# Fitting a nanobody to an archaeal RelE/StbE toxin

A binder that covers a hydrophobic patch ringed by charges must fit the nonpolar surface while compensating any polar groups it strips of water. The site considered here poses this problem across two helices and a neighboring strand. It belongs to an archaeal mRNA interferase toxin of the RelE/StbE family, from a type II toxin-antitoxin system.

Target sequence: MMNWEISVTEEFSKQFKKHRKDGEFVKALDRKIERLKENPHSVGDRLSGNLHGYKSTRITGKLRLIFKIVLDKNEVQLTAIDHRKFDYDRFNFT

Starting nanobody: EVQLVESGGGLVQAGGSLRLSCVASGIINAFELAAWYRQPPGNERDWVATIGEDGAGVADSVKGRFTVSRDNAKNTLYLQMNSLEPEDTATYYCWDLGSSIWGQGTLVTVSS

Computed backbone of the complex, before any changes:
């Protein structure tokens, strides 16, 4: 059993607040986090360009979870929630 | 054992108060982002309160009556419920986002 720790960024926390009333979103996010704890490499797809080093996976509808696998800490950092059809360029993870 | 355990529920008259506790065991950095939800009988689970790095908030229906807080030293999340109304009757669940763990719930019954 893989024992991956989960951390969150301030940006993720801020964006989560927009969806905390949505029961389907919360259930879906909870399920994704469970999978990330078990095997983050099997979840979602790698991103390219200015988001190289990050992955994304669908939560509900057009909303996607953006995350980063931090190998040296055995950790998955939840970095953002965003719309599939919105531009990823506005997320500047510097 | 890794778990969240809620306590503090019970039967109370309208206008009364209860304090719910959610104690985390076996969880590293519990309650970095955490919430209280409630499920009224025969209904869906509703958001009640959230606490995280950027502060705390409560649902409009409980604003001014409920307060969420945490004590990191005791690894405990709290929900202070004042001026309880019959509509607050529900099973209350705590949720720790980072561990993906829900408590088993504590029943709050508010009689008129």
């Amino acid at each position: 059993m893989m024992n991956w720790e989960i951390s969150v960024t301030e940006e993720f926390s801020k964006q989560f607040k927009k969806h905390r009333k949505d029961g389907e979103f919360v259930k879906a996010l909870d399920r994704k986090i469970e999978r990330l704890k078990e095997n983050p490499h099997s979840v979602g797809d790698r991103l390219s360009g200015n988001l190289h080093g990050y992955k994304s996976t669908r939560i509900t509808g057009k909303l996607r979870l953006i995350f980063k696998i931090v190998l040296d800490k055995n950790e998955v950092q939840l970095t953002a929630i965003d719309h599939r059809k919105f531009d990823y360029d506005r997320f500047n993870f510097t | 054992e890794v778990q969240l355990v809620e306590s503090g529920g019970g039967l109370v008259q309208a206008g009364g108060s209860l304090r719910l506790s959610c104690v985390a065991s076996g969880i590293i950095n519990a309650f970095e982002l955490a919430a209280w939800y409630r499920q009224p009988p025969g209904n869906e689970r509703d958001w009640v309160a959230t606490i995280g790095e950027d502060g705390a908030g409560v649902a409009d229906s409980v604003k001014g009556r409920f307060t969420v807080s945490r004590d990191n030293a005791k690894n405990t999340l709290y929900l202070q419920m004042n001026s309880l109304e019959p509509e607050d009757t529900a099973t209350y669940y705590c949720w720790d986002l980072g561990s993906s763990i829900w408590g088993q719930g504590t029943l709050v019954t508010v009689s008129s």

All structures and binding outcomes here are computed predictions, not assay measurements. Residues are numbered sequentially along each chain, without an antibody numbering scheme.

Initially, binder L33, W95 and L97 cover a patch formed by target F12, F16, V26 and I33. Binder W95, S100 and W102 hydrogen-bond to target D30, and binder D54 pairs with target K17. Each mutant is built on the running best and compared with it.

## The first helix and the neighboring strand

When G52A is modeled, the complex is stabilized. The glycine in CDR2 has no steady contact, whereas alanine grazes target S13 and K17. Binder L33 also gains contact with target S13, and binder E32 hydrogen-bonds to the backbone of target V8. The methyl group may steady the loop. This mutant becomes the running best.

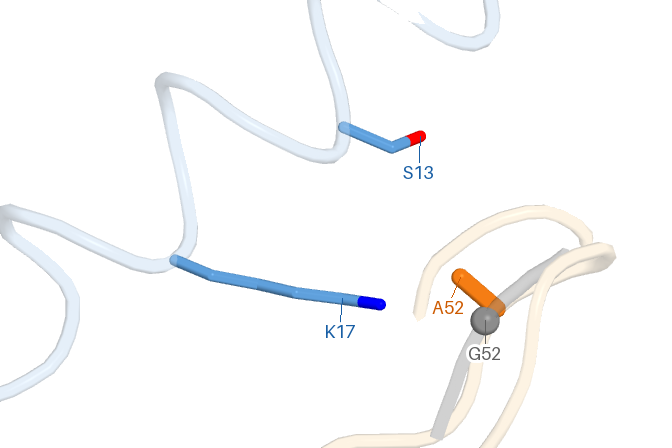
G52A is shown beside target S13 and K17, with the old side chain gray, the new one orange and target residues blue. Only one of the repeated predictions is pictured each time, with dashes for its possible hydrogen bonds; some don't hold up in repeat predictions, and the text doesn't count them.

For E32R/W95L/G98H, predicted affinity falls sharply. No reliable pose emerges. Losing binder W95, which lies against target F16 and V26 and bonds to D30, is a plausible cause, but the three changes cannot be separated.

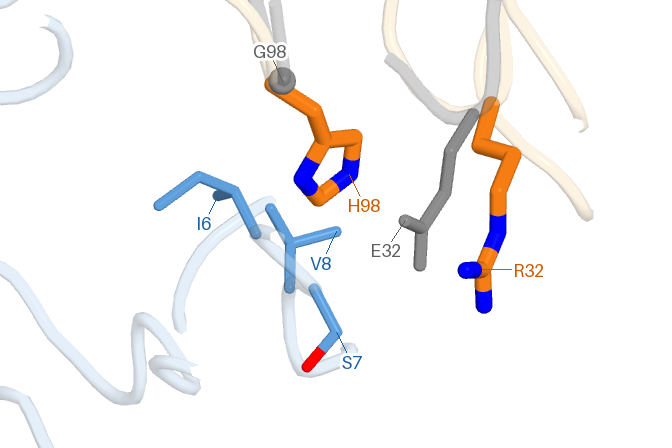
G98H and E32R are overlaid on the earlier pose, near target I6, S7 and V8.

S99R is predicted to weaken binding greatly. The CDR3 serine only brushes target K37, yet the arginine mutant cannot be placed with confidence. That slight original contact does not explain so large a loss.

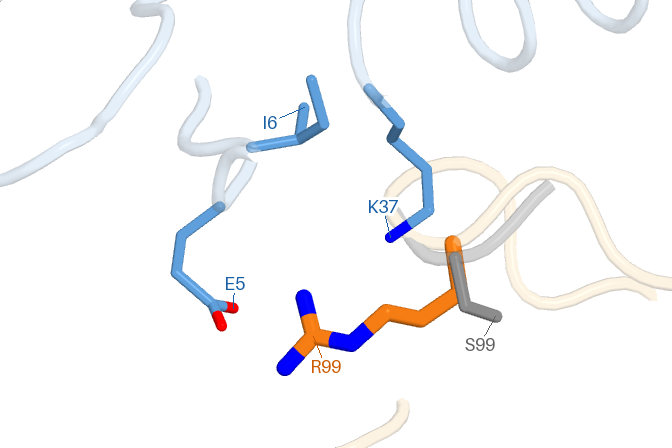
S99R is overlaid on the earlier pose, near target E5, I6 and K37.

When I28R/A52W/L97M is modeled, the complex is strongly destabilized. Beforehand, binder I28 rests on target E5, A52 lies close to the first helix, and L97 covers target F12, F16 and I33. Tryptophan may crowd the helix, but without a dependable pose the cause stays open.

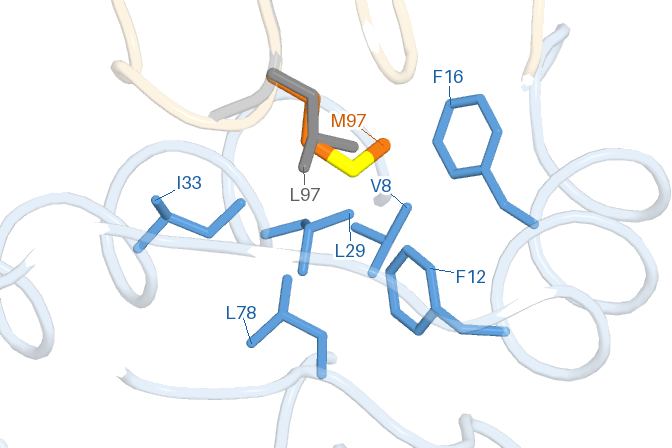
L97M is shown among target V8, F12, F16, L29, I33 and L78.

With E32K/G98N/S99M, expected affinity is much lower. Binder N98 gains hydrogen bonds to target K37 and the I6 backbone, and the M99 backbone also bonds to target K37. However, K32 loses the glutamate's hold on target V8. New hydrogen bonds evidently do not guarantee a better design.

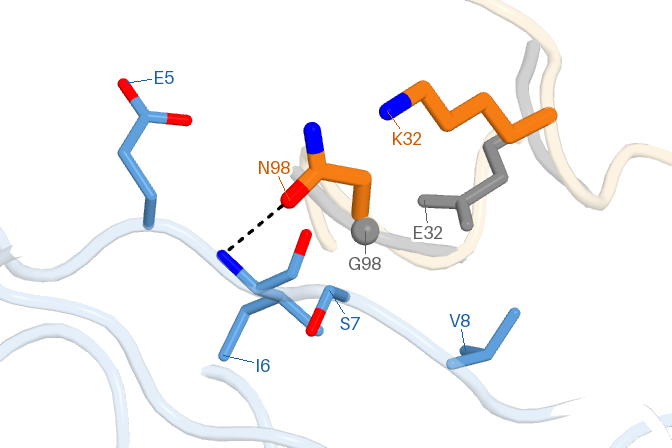
G98N and E32K are shown with target E5, I6, S7 and V8.

D54N/G98R weakens predicted binding. Binder R98 lies against target I6 and bonds to its backbone, but neutral N54 gives up the salt bridge to target K17 and merely grazes E10. Binder E32 and L33 also lose contact with target V8 and S13, respectively. These losses may together outweigh the gain.

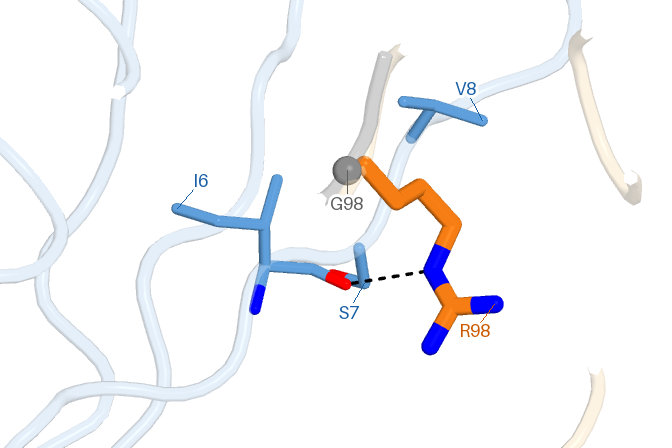
G98R is shown beside target I6, S7 and V8.

Modeling D54Y/L97W gives a far less stable complex. The nanobody adopts a different pose, with Y54 against target L51, H52, G53 and L71, and W97 against target W4, N39 and H41. Their former salt bridge and hydrophobic contacts vanish, suggesting that the original site cannot accommodate this pair of rings.

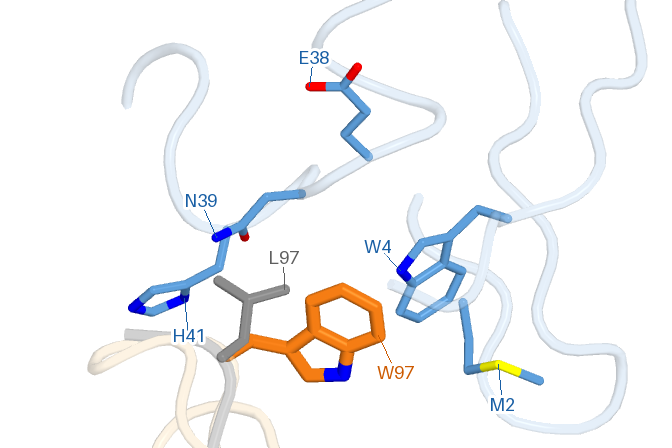
L97W is shown near target M2, W4, E38, N39 and H41, with the old binder overlaid on the new pose.

## The polar rim

For T50D/G98R, predicted affinity improves. Binder T50 only skims target F16 and R20, whereas D50 rests against R20 and forms a salt bridge. Binder R98 bonds to the backbone of target I6 and covers I6 and V8, while binder E32 loses its grip on V8. Since G98R also appeared in a weaker mutant, the new charge pair is an attractive explanation, though neither change is isolated. Both join G52A in the running best.

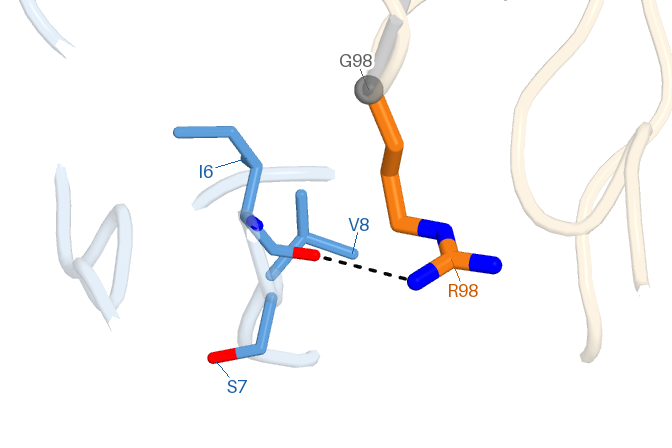
G98R is shown with target strand residues I6, S7 and V8.

E32P/D54S is expected to weaken binding severely. Proline grazes target V8 much as glutamate did, and serine reduces the salt bridge with target K17 to a hydrogen bond. Proline may also constrain CDR1 unfavorably, which these contacts would not reveal.

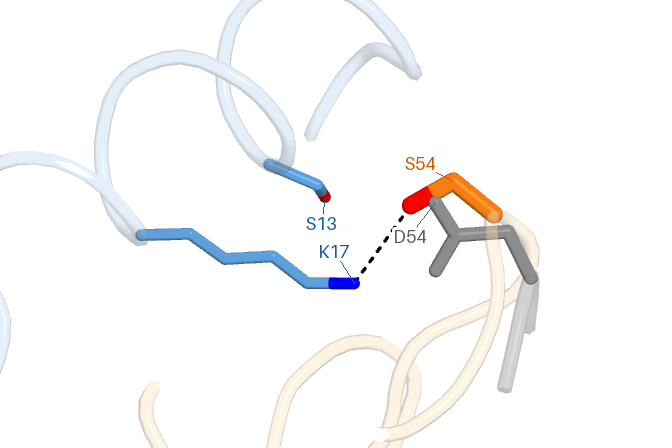
D54S is shown beside target S13 and K17.

When D50E is modeled, the complex is destabilized. Glutamate keeps the salt bridge to target R20 but lies against F16 instead of R20. Because the charge is unchanged, the extra methylene group probably makes a poorer geometric fit.

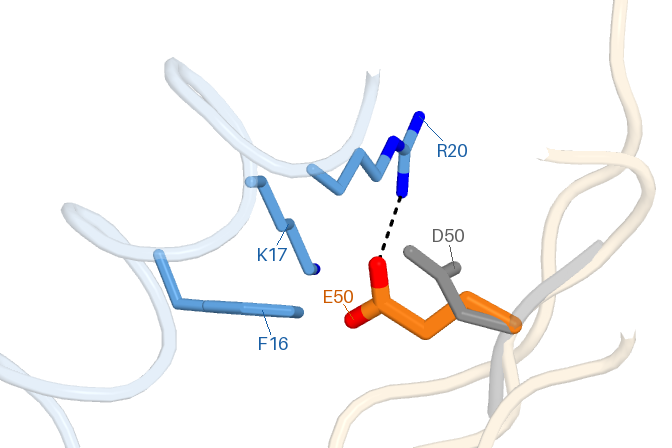
D50E is shown with target F16, K17 and R20.

With S100N, computed affinity declines. Asparagine retains serine's hydrogen bonds to target D30 and adds one to E34, and binder R98 gains contact with target S7. However, binder W95 loses both its bond and its packing with D30. The larger side chain appears to disturb a shared network.

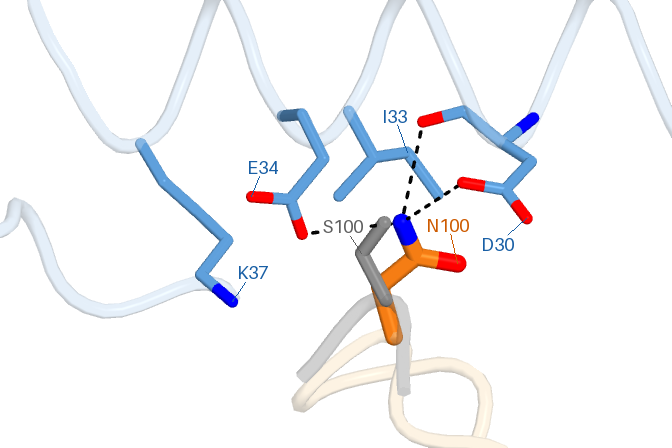
S100N is shown among target D30, I33, E34 and K37.

D50E/S100Y greatly weakens predicted binding, and no trustworthy pose remains. D50E is already unfavorable alone. Tyrosine probably compounds the loss by putting a ring where serine fits closely against target D30, I33 and E34.

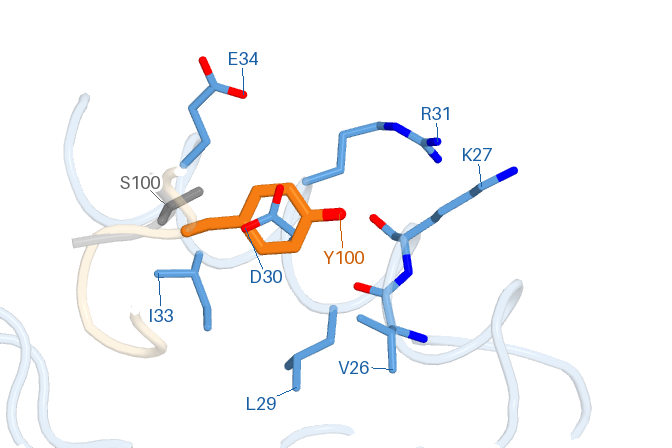
S100Y is overlaid on the earlier pose, near target residues including D30, I33 and E34.

When R98Y is modeled, the complex is markedly destabilized. Tyrosine still covers target I6 and V8 but lacks the hydrogen bond to the I6 backbone. Binder L33 loses its packing against target F12 and S13, and binder S99 loses a backbone bond to target K37. Arginine may therefore help seat the surrounding loops.

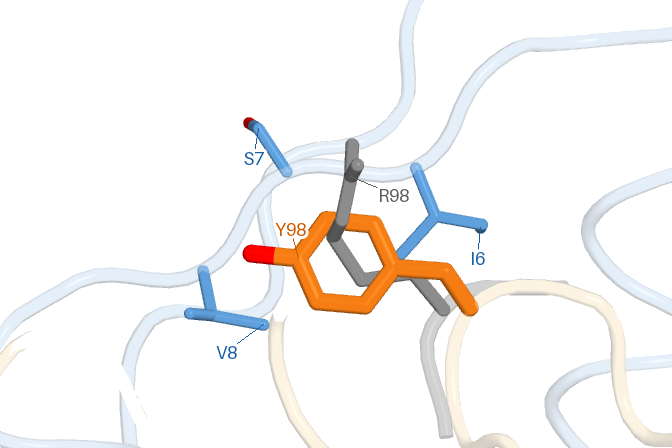
R98Y is shown beside target I6, S7 and V8.

## The hydrophobic center and its borders

For L33E/S99A/S100T, predicted affinity drops steeply, leaving the pose uncertain. Glutamate would bring a charge against target F12 and F16, threonine adds a branch near target D30, and alanine replaces the serine beside target K37. Burying the charge could be costly, but no change is tested alone.

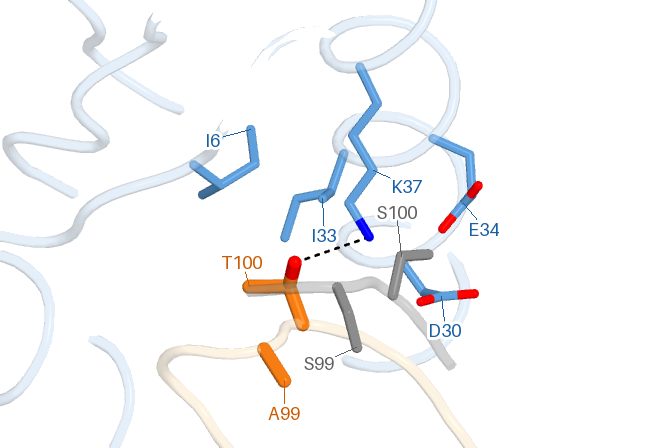
S100T and S99A are shown with target I6, D30, I33, E34 and K37.

L33F/S99R/I101K is predicted to strengthen binding. Binder F33 retains leucine's contacts with target F12, S13 and F16, perhaps filling this aromatic patch more fully. Binder R99 gives up the backbone bond and only brushes target K37, while K101 lightly meets target D30, where isoleucine had no steady contact. Binder D54 gains a hydrogen bond to target S13, and binder L97 leaves target F16.

S99R was strongly unfavorable alone in an earlier design, so its effect appears to depend on context. No single change can take the credit, and all three enter the running best.

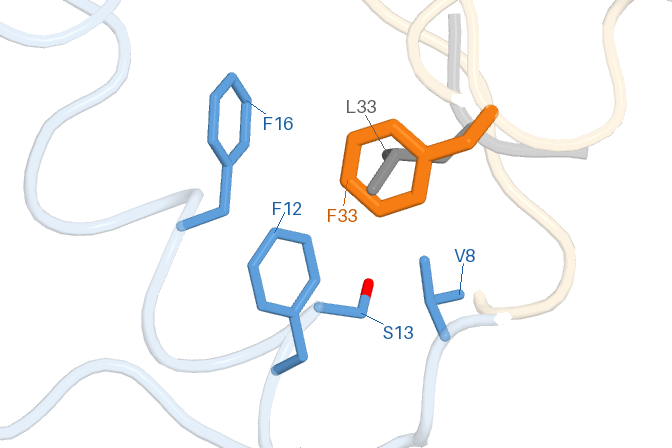
L33F is shown among target V8, F12, S13 and F16.

Modeling F33R/L97V destabilizes the complex severely and yields no reliable pose. Arginine would put a charge against target F12 and F16, while valine shortens the side chain that reaches target F12 and I33. Either could undermine the hydrophobic center.

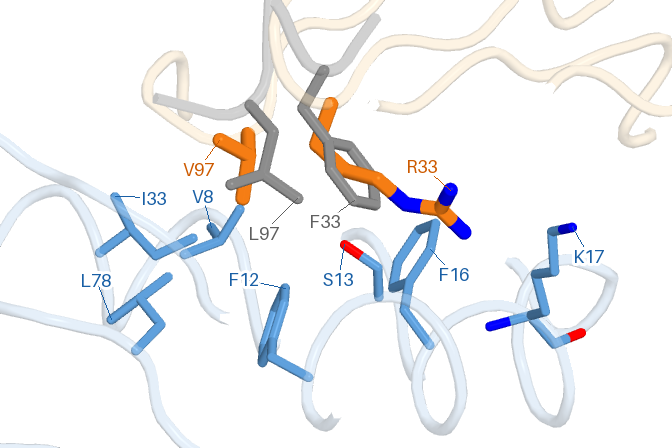
F33R and L97V are shown with target residues including F12, S13, F16 and I33.

With D54S, predicted affinity stays about the same. Serine loses both the salt bridge to target K17 and the hydrogen bond to S13, so these bonds may barely repay the cost of displacing water. This also casts suspicion on proline in E32P/D54S, although the backgrounds differ. The running best keeps D54.

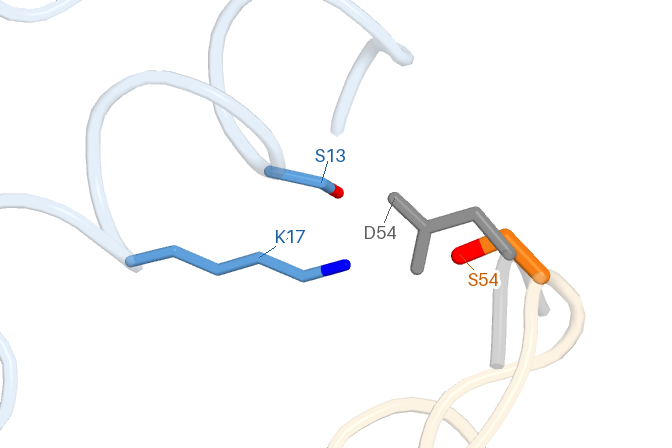
D54S is shown near target S13 and K17.

S100P greatly weakens modeled binding. Proline still touches target I33 but, lacking both a hydroxyl and a backbone NH, loses the hydrogen bonds to D30. Binder F33 and D54 lose contacts with target F12 and S13, respectively, and binder E44 approaches the like-charged target E24. A new salt bridge from binder R99 to target E5 does not compensate.

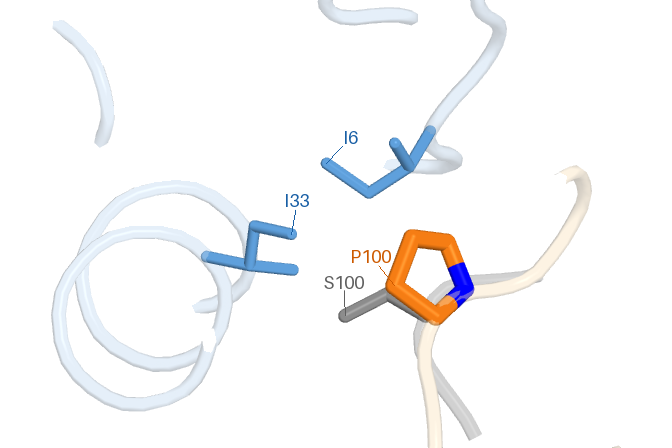
S100P is shown near target I6 and I33, with the old binder overlaid on the new pose.

When F33Y/R99N is modeled, the complex is destabilized. Tyrosine keeps target S13 and F16 but trades F12 for K17, perhaps because its hydroxyl favors the polar rim, and binder D54 loses its bond to S13. A backbone bond from binder N99 to target K37 and renewed contact between binder L97 and target F16 do not offset this.

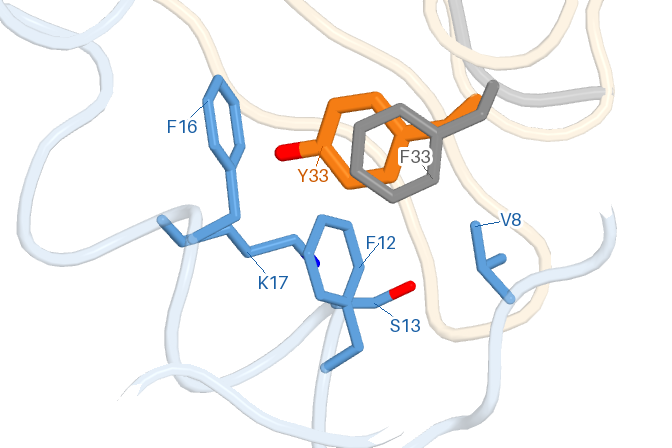
F33Y is shown among target V8, F12, S13, F16 and K17.

## The interface as a whole

The overall best design carries L33F/T50D/G52A/G98R/S99R/I101K. It is predicted to bind far better than the starting nanobody, and its interface is modeled with confidence.

Final sequence: EVQLVESGGGLVQAGGSLRLSCVASGIINAFEFAAWYRQPPGNERDWVADIAEDGAGVADSVKGRFTVSRDNAKNTLYLQMNSLEPEDTATYYCWDLRRSKWGQGTLVTVSS

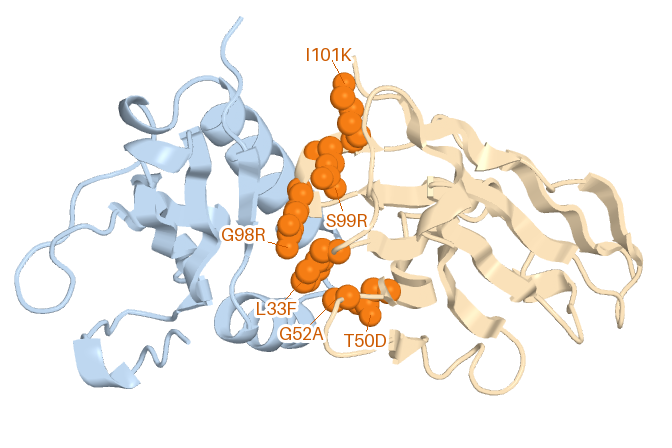
The final complex is shown with the target pale blue, the binder pale orange and side chains that differ from the start as orange spheres.

The predictions favor a nonpolar center, with binder F33 and L97 covering target F12, F16 and I33. Binder W95 and W102 combine packing on target V26 with hydrogen bonds to D30. Framework Y37 and W47 contact the target loop around R20, although neither is varied.

At the rim, they favor a short acid at binder position 50 facing target R20, alanine at 52, arginine at 98 along target I6, and a small hydrogen-bonding serine at 100 beside target D30. Binder position 54 tolerates serine in the final background, while R99 and K101 are supported only in combination with F33.

The predictions argue against lengthening the acid at 50, placing tyrosine at 98, or putting bulk or proline at 100. Less directly, because the evidence comes from combined changes, they also discourage charge at 33 and replacement of W95 or L97.